# Design review: a helical minibinder against a GP-PDE domain

A loop tyrosine, flanked by an arginine and an aspartate, was the most distinctive residue of this highly charged site. The target was a GP-PDE domain-containing protein from Actinomycetota, and the binder was a 78-residue minibinder that met it with two helices.

Target sequence: MTLIYAHRGARLAAPENTEVAFQLAGELGADGIELDVRLTADDVAVIHHDPHLADGREVHAIDLRALPHSIPTLHSGLDACGSLTVNIELKNSRYDPAYDSDLAVVHRVIDELDTRTDDPSRWLVSSFDLETLNEFHRLRPEIPTAFLTSRKPEPGLSLVVEHAHSAWHPRWEDLTPELLLTAHDLGIRVNVWTCNEPDDLERLINWGVDAVITDAPDVARSVRDRLR

Starting binder: MSLLEQLKRAAFQLDMLIEALDELKDEIKSAMRKASGGGSKEVEELIEQLEEKFEKVLDWIEDIKEVIEKAIEKLENE

Modelled complex:
């Protein structure tokens, strides 16, 4: 059965990547939550998609206490997710001026997850940055990892195989039934992003994708329930 | 700022641009569907044309980024 992840929480009902958005996700029928993690200047994992705030200040250059109150720490954000599955995206781009070659975001996420008693499969750690994802997988192989790709699906799937990651997260537009079958034959889960339209959701669920990451978890739930 | 640092900054800015354009594409598609109330054949045809044009632009930006990435790799290996 295809899982439904709320993209940055229930972002159509509340501001994205906030505790309220995470709390609403389950009420709207999501099975899990996708969220984005960055580090502050004082080395704290916080939940925010862009490298900067709306005012232009860079998250990596601001201590936690100086951030807007609406930006959760990873700790408080995971609490707000309740018992839902969480896809944690590590934001650490090789070309970002803030790129951390020590991969501190990996360690801060591990530090937080180590404080929790949940089964490792409750977490799914993803990244566009292969080096960051590989390091997480090396340090915590029991936690599933997923390689995010934007465009060029076949090289992306090959890297998942080469580096033994658990899942592949292509754009929904890049997925074909043939690629899905190939991934599944290799034991690789396929979770597509960001799929919002009912007809596209229906098609992908019928193909048997392992999850959809969506801005509209209520729509995705309605489509999935209709197909049961 | 060194040449290598300038090229890395450019690659990062292109990554951000690709993501922003992809999101803008989806926002426009959503707005067009809401404005028509859904189910309009003419609107869906326009959305298809929009998607095609965005995909071409995104492909070109990706190609530019790949050239820059190759230049970065050469400088790092020297």
């Amino acid at each position: 059965m295809t899982l439904i992840y709320a993209h940055r929480g229930a972002r159509l009902a509340a501001p994205e990547n906030t505790e309220v958005a995470f709390q609403l996700a389950g009420e709207l029928g999501a099975d899990g939550i996708e969220l984005d993690v960055r580090l502050t200047a004082d080395d704290v994992a916080v939940i925010h998609h862009d490298p900067h705030l709306a005012d232009g200040r860079e998250v990596h250059a601001i201590d936690l206490r100086a951030l807007p109150h609406s930006i959760p720490t990873l700790h408080s954000g995971l609490d707000a997710c309740g018992s839902l599955t969480v896809n944690i995206e590590l934001k650490n781009s090789r070309y970002d001026p803030a790129y951390d070659s020590d991969l501190a975001v990996v360690h801060r996420v591990i530090d937080e997850l180590d404080t929790r008693t949940d089964d490792p499969s409750r977490w799914l750690v993803s990244s566009f940055d292969l080096e960051t994802l590989n390091e997480f997988h090396r340090l915590r192989p029991e936690i599933p990892t997923a390689f995010l790709t934007s465009r060029k699906p076949e090289p992306g799937l090959s890297l998942v195989v080469e580096h033994a990651h658990s899942a592949w997260h292509p754009r929904w537009e890049d997925l074909t039934p043939e690629l899905l079958l190939t991934a599944h034959d290799l034991g690789i889960r396929v979770n597509v992003w960001t799929c919002n339209e009912p007809d596209d959701l229906e098609r992908l669920i019928n193909w048997g994708v392992d999850a959809v990451i969506t801005d509209a978890p209520d729509v995705a739930r309605s489509v999935r329930d209709r197909l049961r | 700022m060194s040449l290598l640092e300038q090229l890395k900054r450019a690659a990062f800015q292109l990554d951000m641009l690709i993501e922003a354009l992809d999101e803008l594409k989806d926002e426009i598609k959503s707005a067009m569907r809401k404005a028509s109330g859904g189910g309009s054949k003419e609107v869906e045809e326009l959305i298809e044309q929009l998607e095609e044009k965005f995909e071409k632009v995104l492909d070109w930006i990706e190609d530019i980024k790949e050239v820059i990435e190759k230049a970065i790799e050469k400088l790092e290996n020297e």

All structures and outcomes here were computed rather than measured, so even plausible effects remain predictions. Each candidate made replacements in the parent, meaning the best binder up to that point.

## Candidate 1

Binder Glu23, salt-bridged to target Arg8, went to Trp, and Leu58, which grazed target Arg151, went to Glu. Where these replacements were made, predicted affinity fell sharply, and both were dropped. The binder could not be placed reliably, leaving no contacts to show which was responsible.

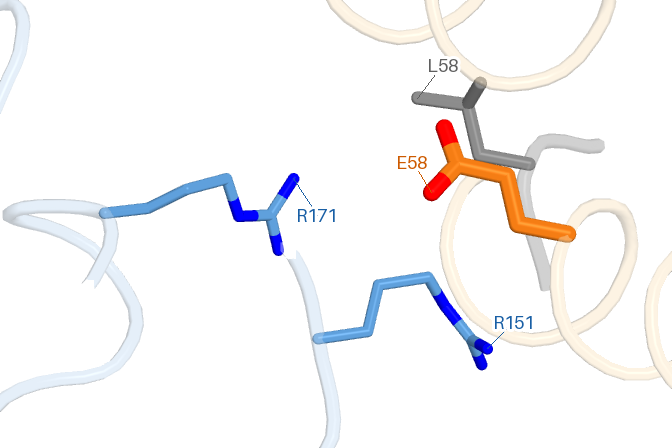
Leu58 to Glu near target Arg151 and Arg171, with the old side chain gray, the new one orange and target residues blue. Here and below, any dashes link polar atoms that lie close in one sampled model; the text follows the consensus of the predictions, so the two can differ.

## Candidate 2

Binder Met16, which brushed target Pro51, went to Gln, as did Glu51, which faced the like charge of target Glu173. With this pair, modelled association seemed to hold, and the parent stayed. Gln16 made no lasting contact and Gln51 only grazed Glu173, so removing the repulsion brought no evident net gain.

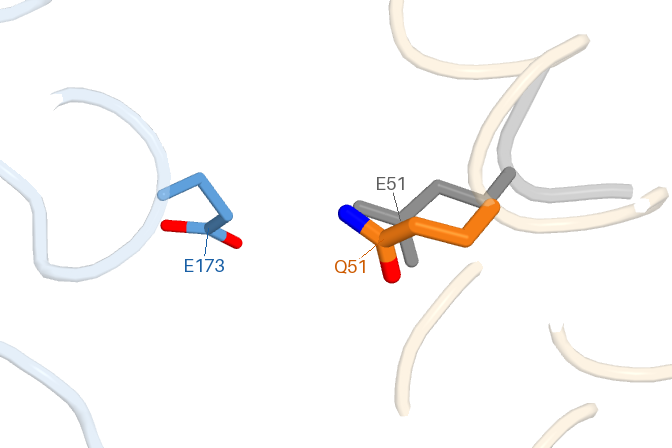
Glu51 to Gln beside target Glu173.

## Candidate 3

Lys8 in the binder's first helix, resting on target Tyr95, went to Phe, and Leu58 in the second, grazing target Arg151, went to Met. The candidate was predicted to bind more tightly and became the parent. Phe8 lay against target Arg94 and Tyr95, while Met58 only skimmed target Arg151 and Arg171. An aromatic ring plausibly suited the flat arginine and tyrosine groups, although neither replacement was tested alone.

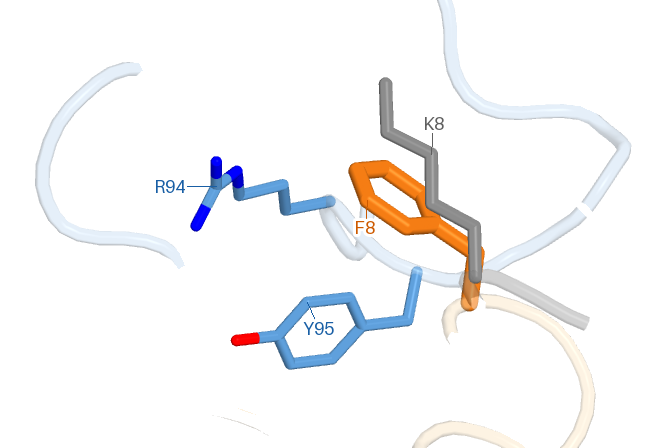
Lys8 to Phe beside target Arg94 and Tyr95.

## Candidate 4

Binder Ser2, a loop residue without a steady partner, went to Thr, and Met16, at the edge of target Pro51, went to Gln. This variant's computed binding paralleled that of the parent, which was retained. Neither new residue engaged the target, consistent with peripheral roles.

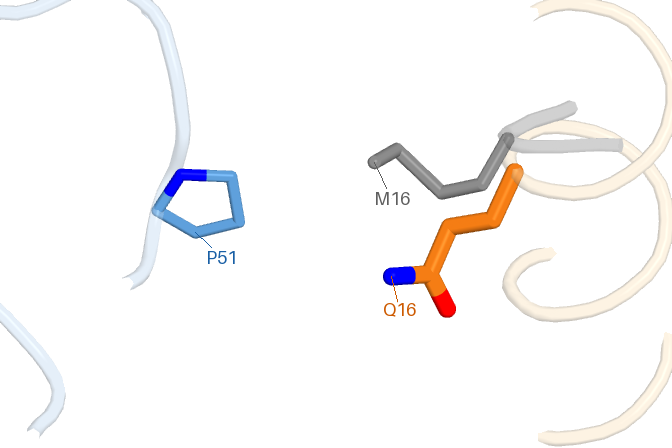
Met16 to Gln near target Pro51.

## Candidate 5

Ile47, in the binder's second helix and without stable target contact, went to Lys. Where this replacement was made, predicted affinity climbed, and it was carried forward. Lys47 formed a salt bridge with target Glu197, and binder Lys29 gained one with target Asp200. A long, positive side chain probably complemented this acidic patch.

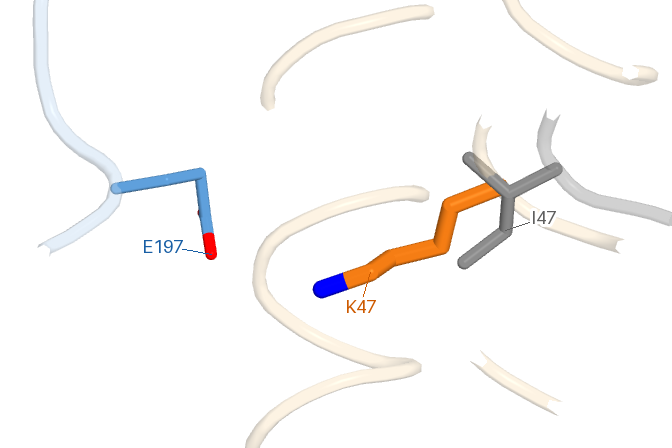
Ile47 to Lys beside target Glu197.

## Candidate 6

Binder Phe12, nestled against target Pro51, Tyr95, Asp96 and Pro97, went to Ile. With this replacement, modelled association seemed to deteriorate greatly, so Phe stayed. Ile12 reached only Tyr95, and binder Glu69 lost its hydrogen bond to that tyrosine. The smaller, branched side chain apparently could not span the surface between the prolines.

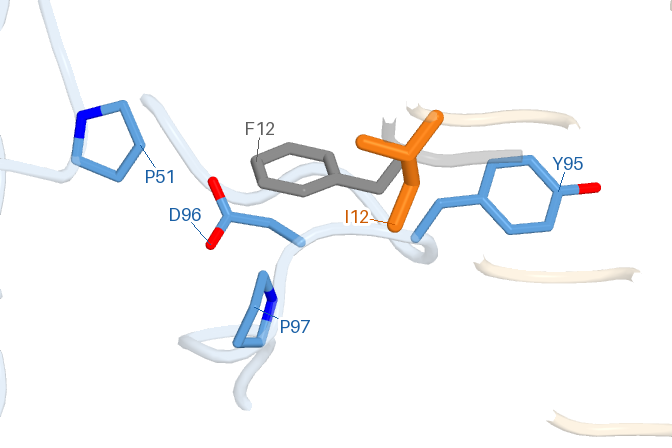
Phe12 to Ile among target Pro51, Tyr95, Asp96 and Pro97.

## Candidate 7

Binder Ser30, which grazed target Glu197, went to Thr, and Glu51, still near target Glu173, went to Gln. The prediction was for tighter binding, making this the new parent. Gln51 leaned on target Trp172 and hydrogen-bonded to Glu173, while Thr30 lightly touched target Leu12, Asn196 and Glu197. Salt bridges shifted elsewhere, with binder Glu23 gaining target Arg11.

Trading repulsion for a hydrogen bond was a plausible benefit. However, Gln51 had brought no gain in candidate 2, so Thr30 or the intervening replacements may have mattered.

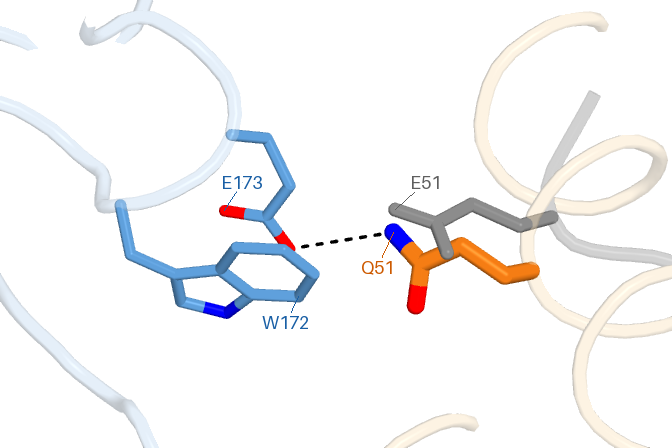
Glu51 to Gln beside target Trp172 and Glu173.

## Candidate 8

Binder Lys25, paired with target Glu173 and close to target Arg171, went to Arg, and Asp59, paired with target Arg151, went to Tyr. The variant underperformed the parent in predicted binding and was set aside. Arg25 kept its salt bridge, whereas Tyr59 scarcely reached Arg151. Removing an acid near that arginine may have hurt, but the contacts did not settle the cause.

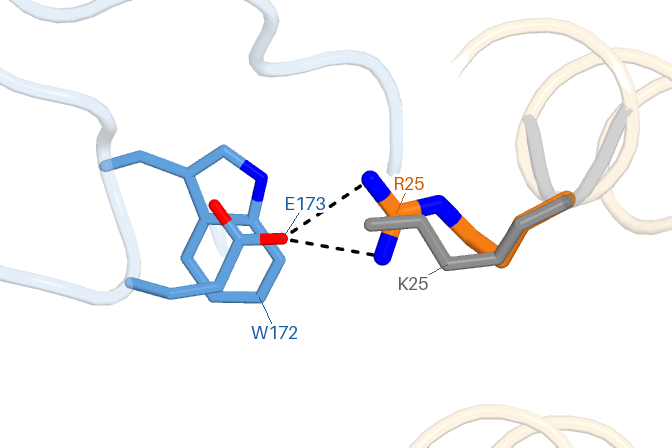
Lys25 to Arg near target Trp172 and Glu173.

## Candidate 9

Binder Phe8, against target Arg94 and Tyr95, went to Tyr, and Glu62, against target Arg151, went to Arg. Where both were made, predicted affinity was preserved, and the parent remained. Tyr8 kept the packing and added a hydrogen bond to Arg94. Arg62 approached the like charge of target Arg171, and binder Glu55 and Asp59 lost their bridges to Arg151. Either gains offset losses or those bridges mattered little.

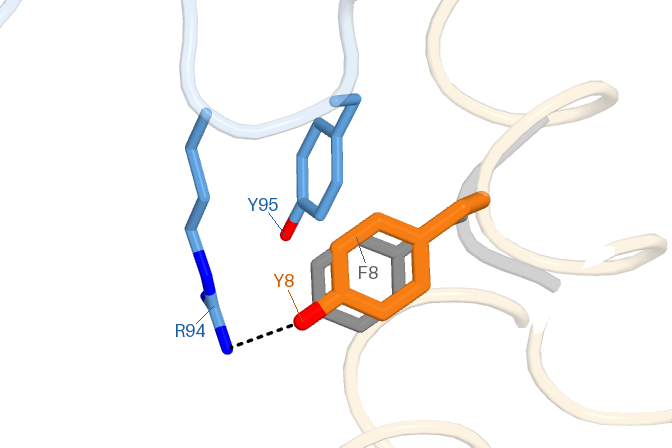
Phe8 to Tyr beside target Arg94 and Tyr95.

## Candidate 10

Binder Ala11, touching target Tyr95, went to Ser, and Lys29, lying along target Glu197, went to Ala. With these replacements, computed association seemed to weaken, and neither was kept. Ser11 still met Tyr95, but Ala29 hardly reached Glu197, and binder Gln51 slipped off target Trp172. Added polarity against the tyrosine or lost positive charge near the acidic patch could have been responsible.

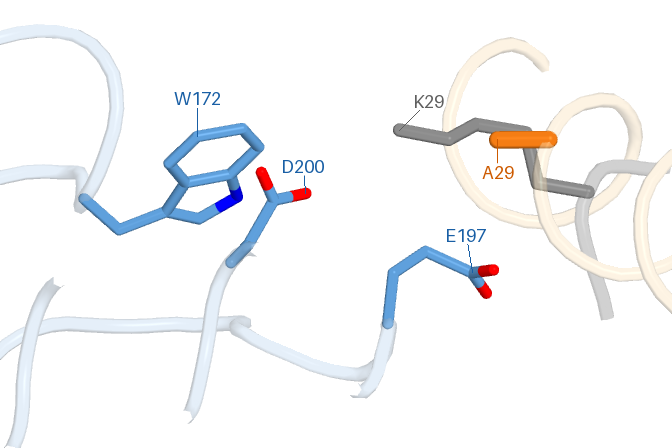
Lys29 to Ala near target Trp172, Glu197 and Asp200.

## Candidate 11

Binder Glu23, bridging target Arg8 and Arg11 near target Glu16, went to Met, and Asp26, close to target Asp215, went to Glu. Binding was predicted to be looser, so the parent stood. Met23 merely brushed Arg11, while Glu26 hydrogen-bonded to target Asn196 but approached target Glu173 and Glu197. Lost charge pairing was a likely cost, possibly compounded by repulsion among the acids.

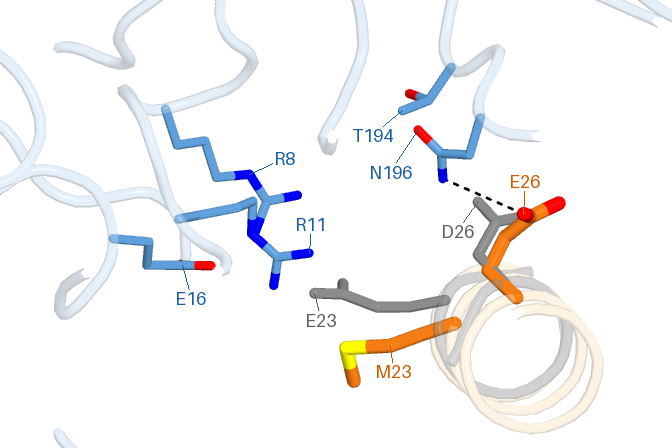
Asp26 to Glu and Glu23 to Met, with target Arg8, Arg11, Glu16, Thr194 and Asn196.

## Candidate 12

Binder Phe12, seated on target Pro51, Tyr95, Asp96 and Pro97, went to Tyr, and Glu55, bridging target Arg151 and Arg171, went to Arg. The variant's modelled binding fell far short of the parent's, and it was discarded. Tyr12 lost contact with Tyr95, and Arg55 only grazed target Glu173. Disturbed ring packing and a charge reversal facing the arginines could each have contributed.

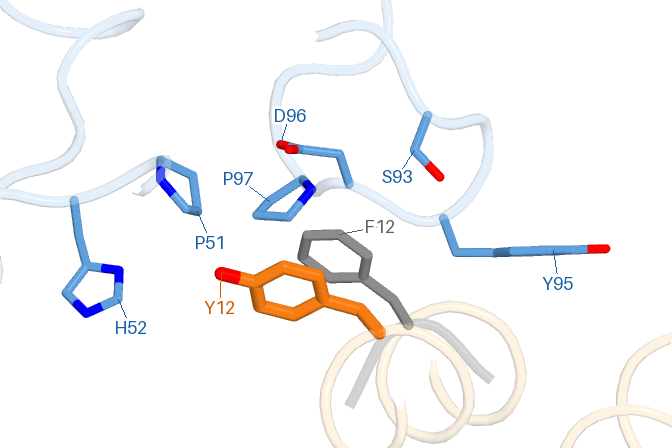
Phe12 to Tyr among target Pro51, His52, Ser93, Tyr95, Asp96 and Pro97.

## Candidate 13

Binder Glu44, near target Asp199, and Glu66, paired with target Lys152, both went to Arg. Where these reversals were made, predicted affinity stayed level, and the parent was kept. Arg44 gained a salt bridge with Asp199, while Arg66 faced Lys152 as a like charge. The effects may have cancelled, or both may have been small.

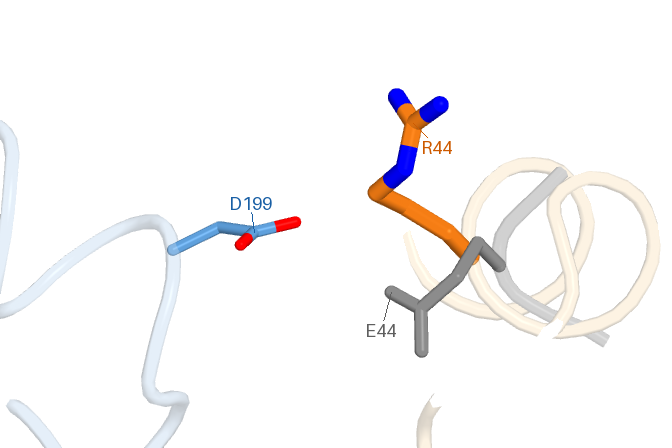
Glu44 to Arg beside target Asp199.

## Candidate 14

Binder Met16, by now resting on target Pro51, went to Gln, and Glu62, against target Arg151, went to Phe. With this pair, computed association seemed to hold, leaving the parent in place. Gln16 skimmed target Pro51 and His52, and Phe62 covered target Ser150 and Arg151. Both positions appeared tolerant.

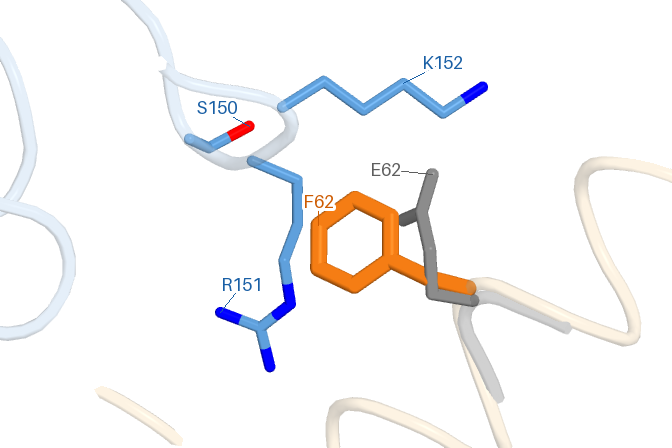
Glu62 to Phe near target Ser150, Arg151 and Lys152.

## Candidate 15

Binder Ile72, which pressed on target Tyr95 from the second helix, went to Val. The candidate was predicted to bind more loosely and was not adopted. Val72 had no steady contact, and binder Glu69 lost its hydrogen bond to Tyr95. Isoleucine's extra carbon probably helped hold the tyrosine in position.

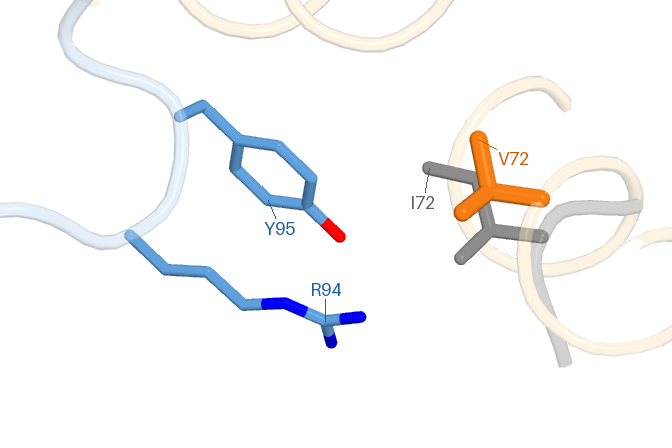
Ile72 to Val near target Arg94 and Tyr95.

## Candidate 16

Binder Lys29, along target Glu197, went to Arg, and Ile72, against target Tyr95, went to Val. In predicted binding the variant underperformed the parent, which stayed. Arg29 bridged to target Asp200, but Val72 hardly met Tyr95 and binder Glu69 again lost its hydrogen bond. The new bridge apparently could not repay the looser packing.

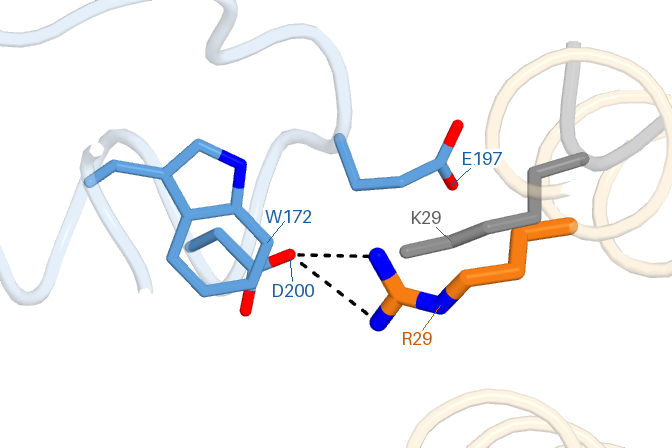
Lys29 to Arg near target Trp172, Glu197 and Asp200.

## Candidate 17

Binder Gln51, engaging target Trp172 and Glu173, went to Met, and Glu55, bridging target Arg151 and Arg171, went to Pro. Where these replacements were made, predicted affinity dropped steeply, and both were rejected. Neither new residue held a target contact. Beyond the lost polar interactions, proline may have distorted the second helix.

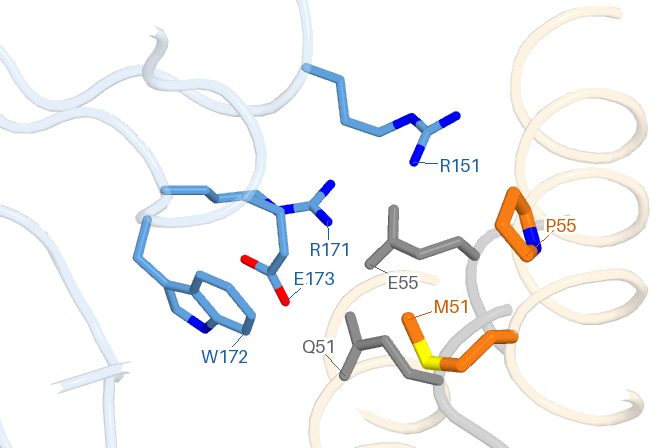
Glu55 to Pro and Gln51 to Met, with target Arg151, Arg171, Trp172 and Glu173.

## Candidate 18

Binder Glu62, against target Arg151, went to Phe on its own. With this replacement, modelled association seemed unchanged, and the parent was retained. Phe62 again lay on target Ser150 and Arg151, suggesting that a ring there offered no advantage over the acid.

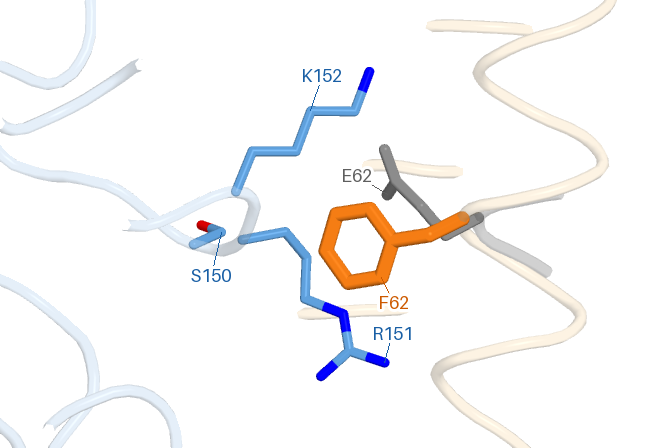
Glu62 to Phe beside target Ser150, Arg151 and Lys152.

## The resulting design and what the target favored

Candidate 7 was the best overall, with predicted binding far better than that of the starting binder. It carried Lys8 to Phe, Ser30 to Thr, Ile47 to Lys, Glu51 to Gln and Leu58 to Met.

Final binder: MSLLEQLFRAAFQLDMLIEALDELKDEIKTAMRKASGGGSKEVEELKEQLQEKFEKVMDWIEDIKEVIEKAIEKLENE

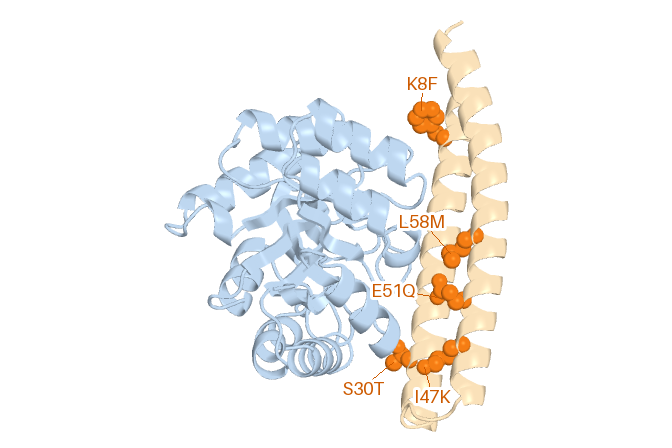
The final complex, with the target pale blue, the binder pale orange and side chains that differ from the start as orange spheres.

The predictions favored a hydrophobic enclosure for target Tyr95, built from binder Phe12, Ile72, Ala11 and an aromatic residue at position 8, with Glu69 supplying a hydrogen bond. The evidence was cleanest for Phe12 and Ile72, each of which was replaced alone.

Elsewhere they favored complementary polar groups, most clearly binder Lys47 against target Glu197. Paired replacements gave less direct support to an acid at binder position 23 for target Arg8 and Arg11, another at 55 for target Arg151 and Arg171, and an amide at 51 for target Trp172 and Glu173. Binder positions 2, 16 and 62 appeared to accept change without benefit.

The predictions argued against shrinking the side chains around target Tyr95 and, less directly, against removing the binder's acids at 23 and 55 or putting proline in its second helix. An added salt bridge did not by itself ensure better predicted binding, particularly when packing around the tyrosine was given up.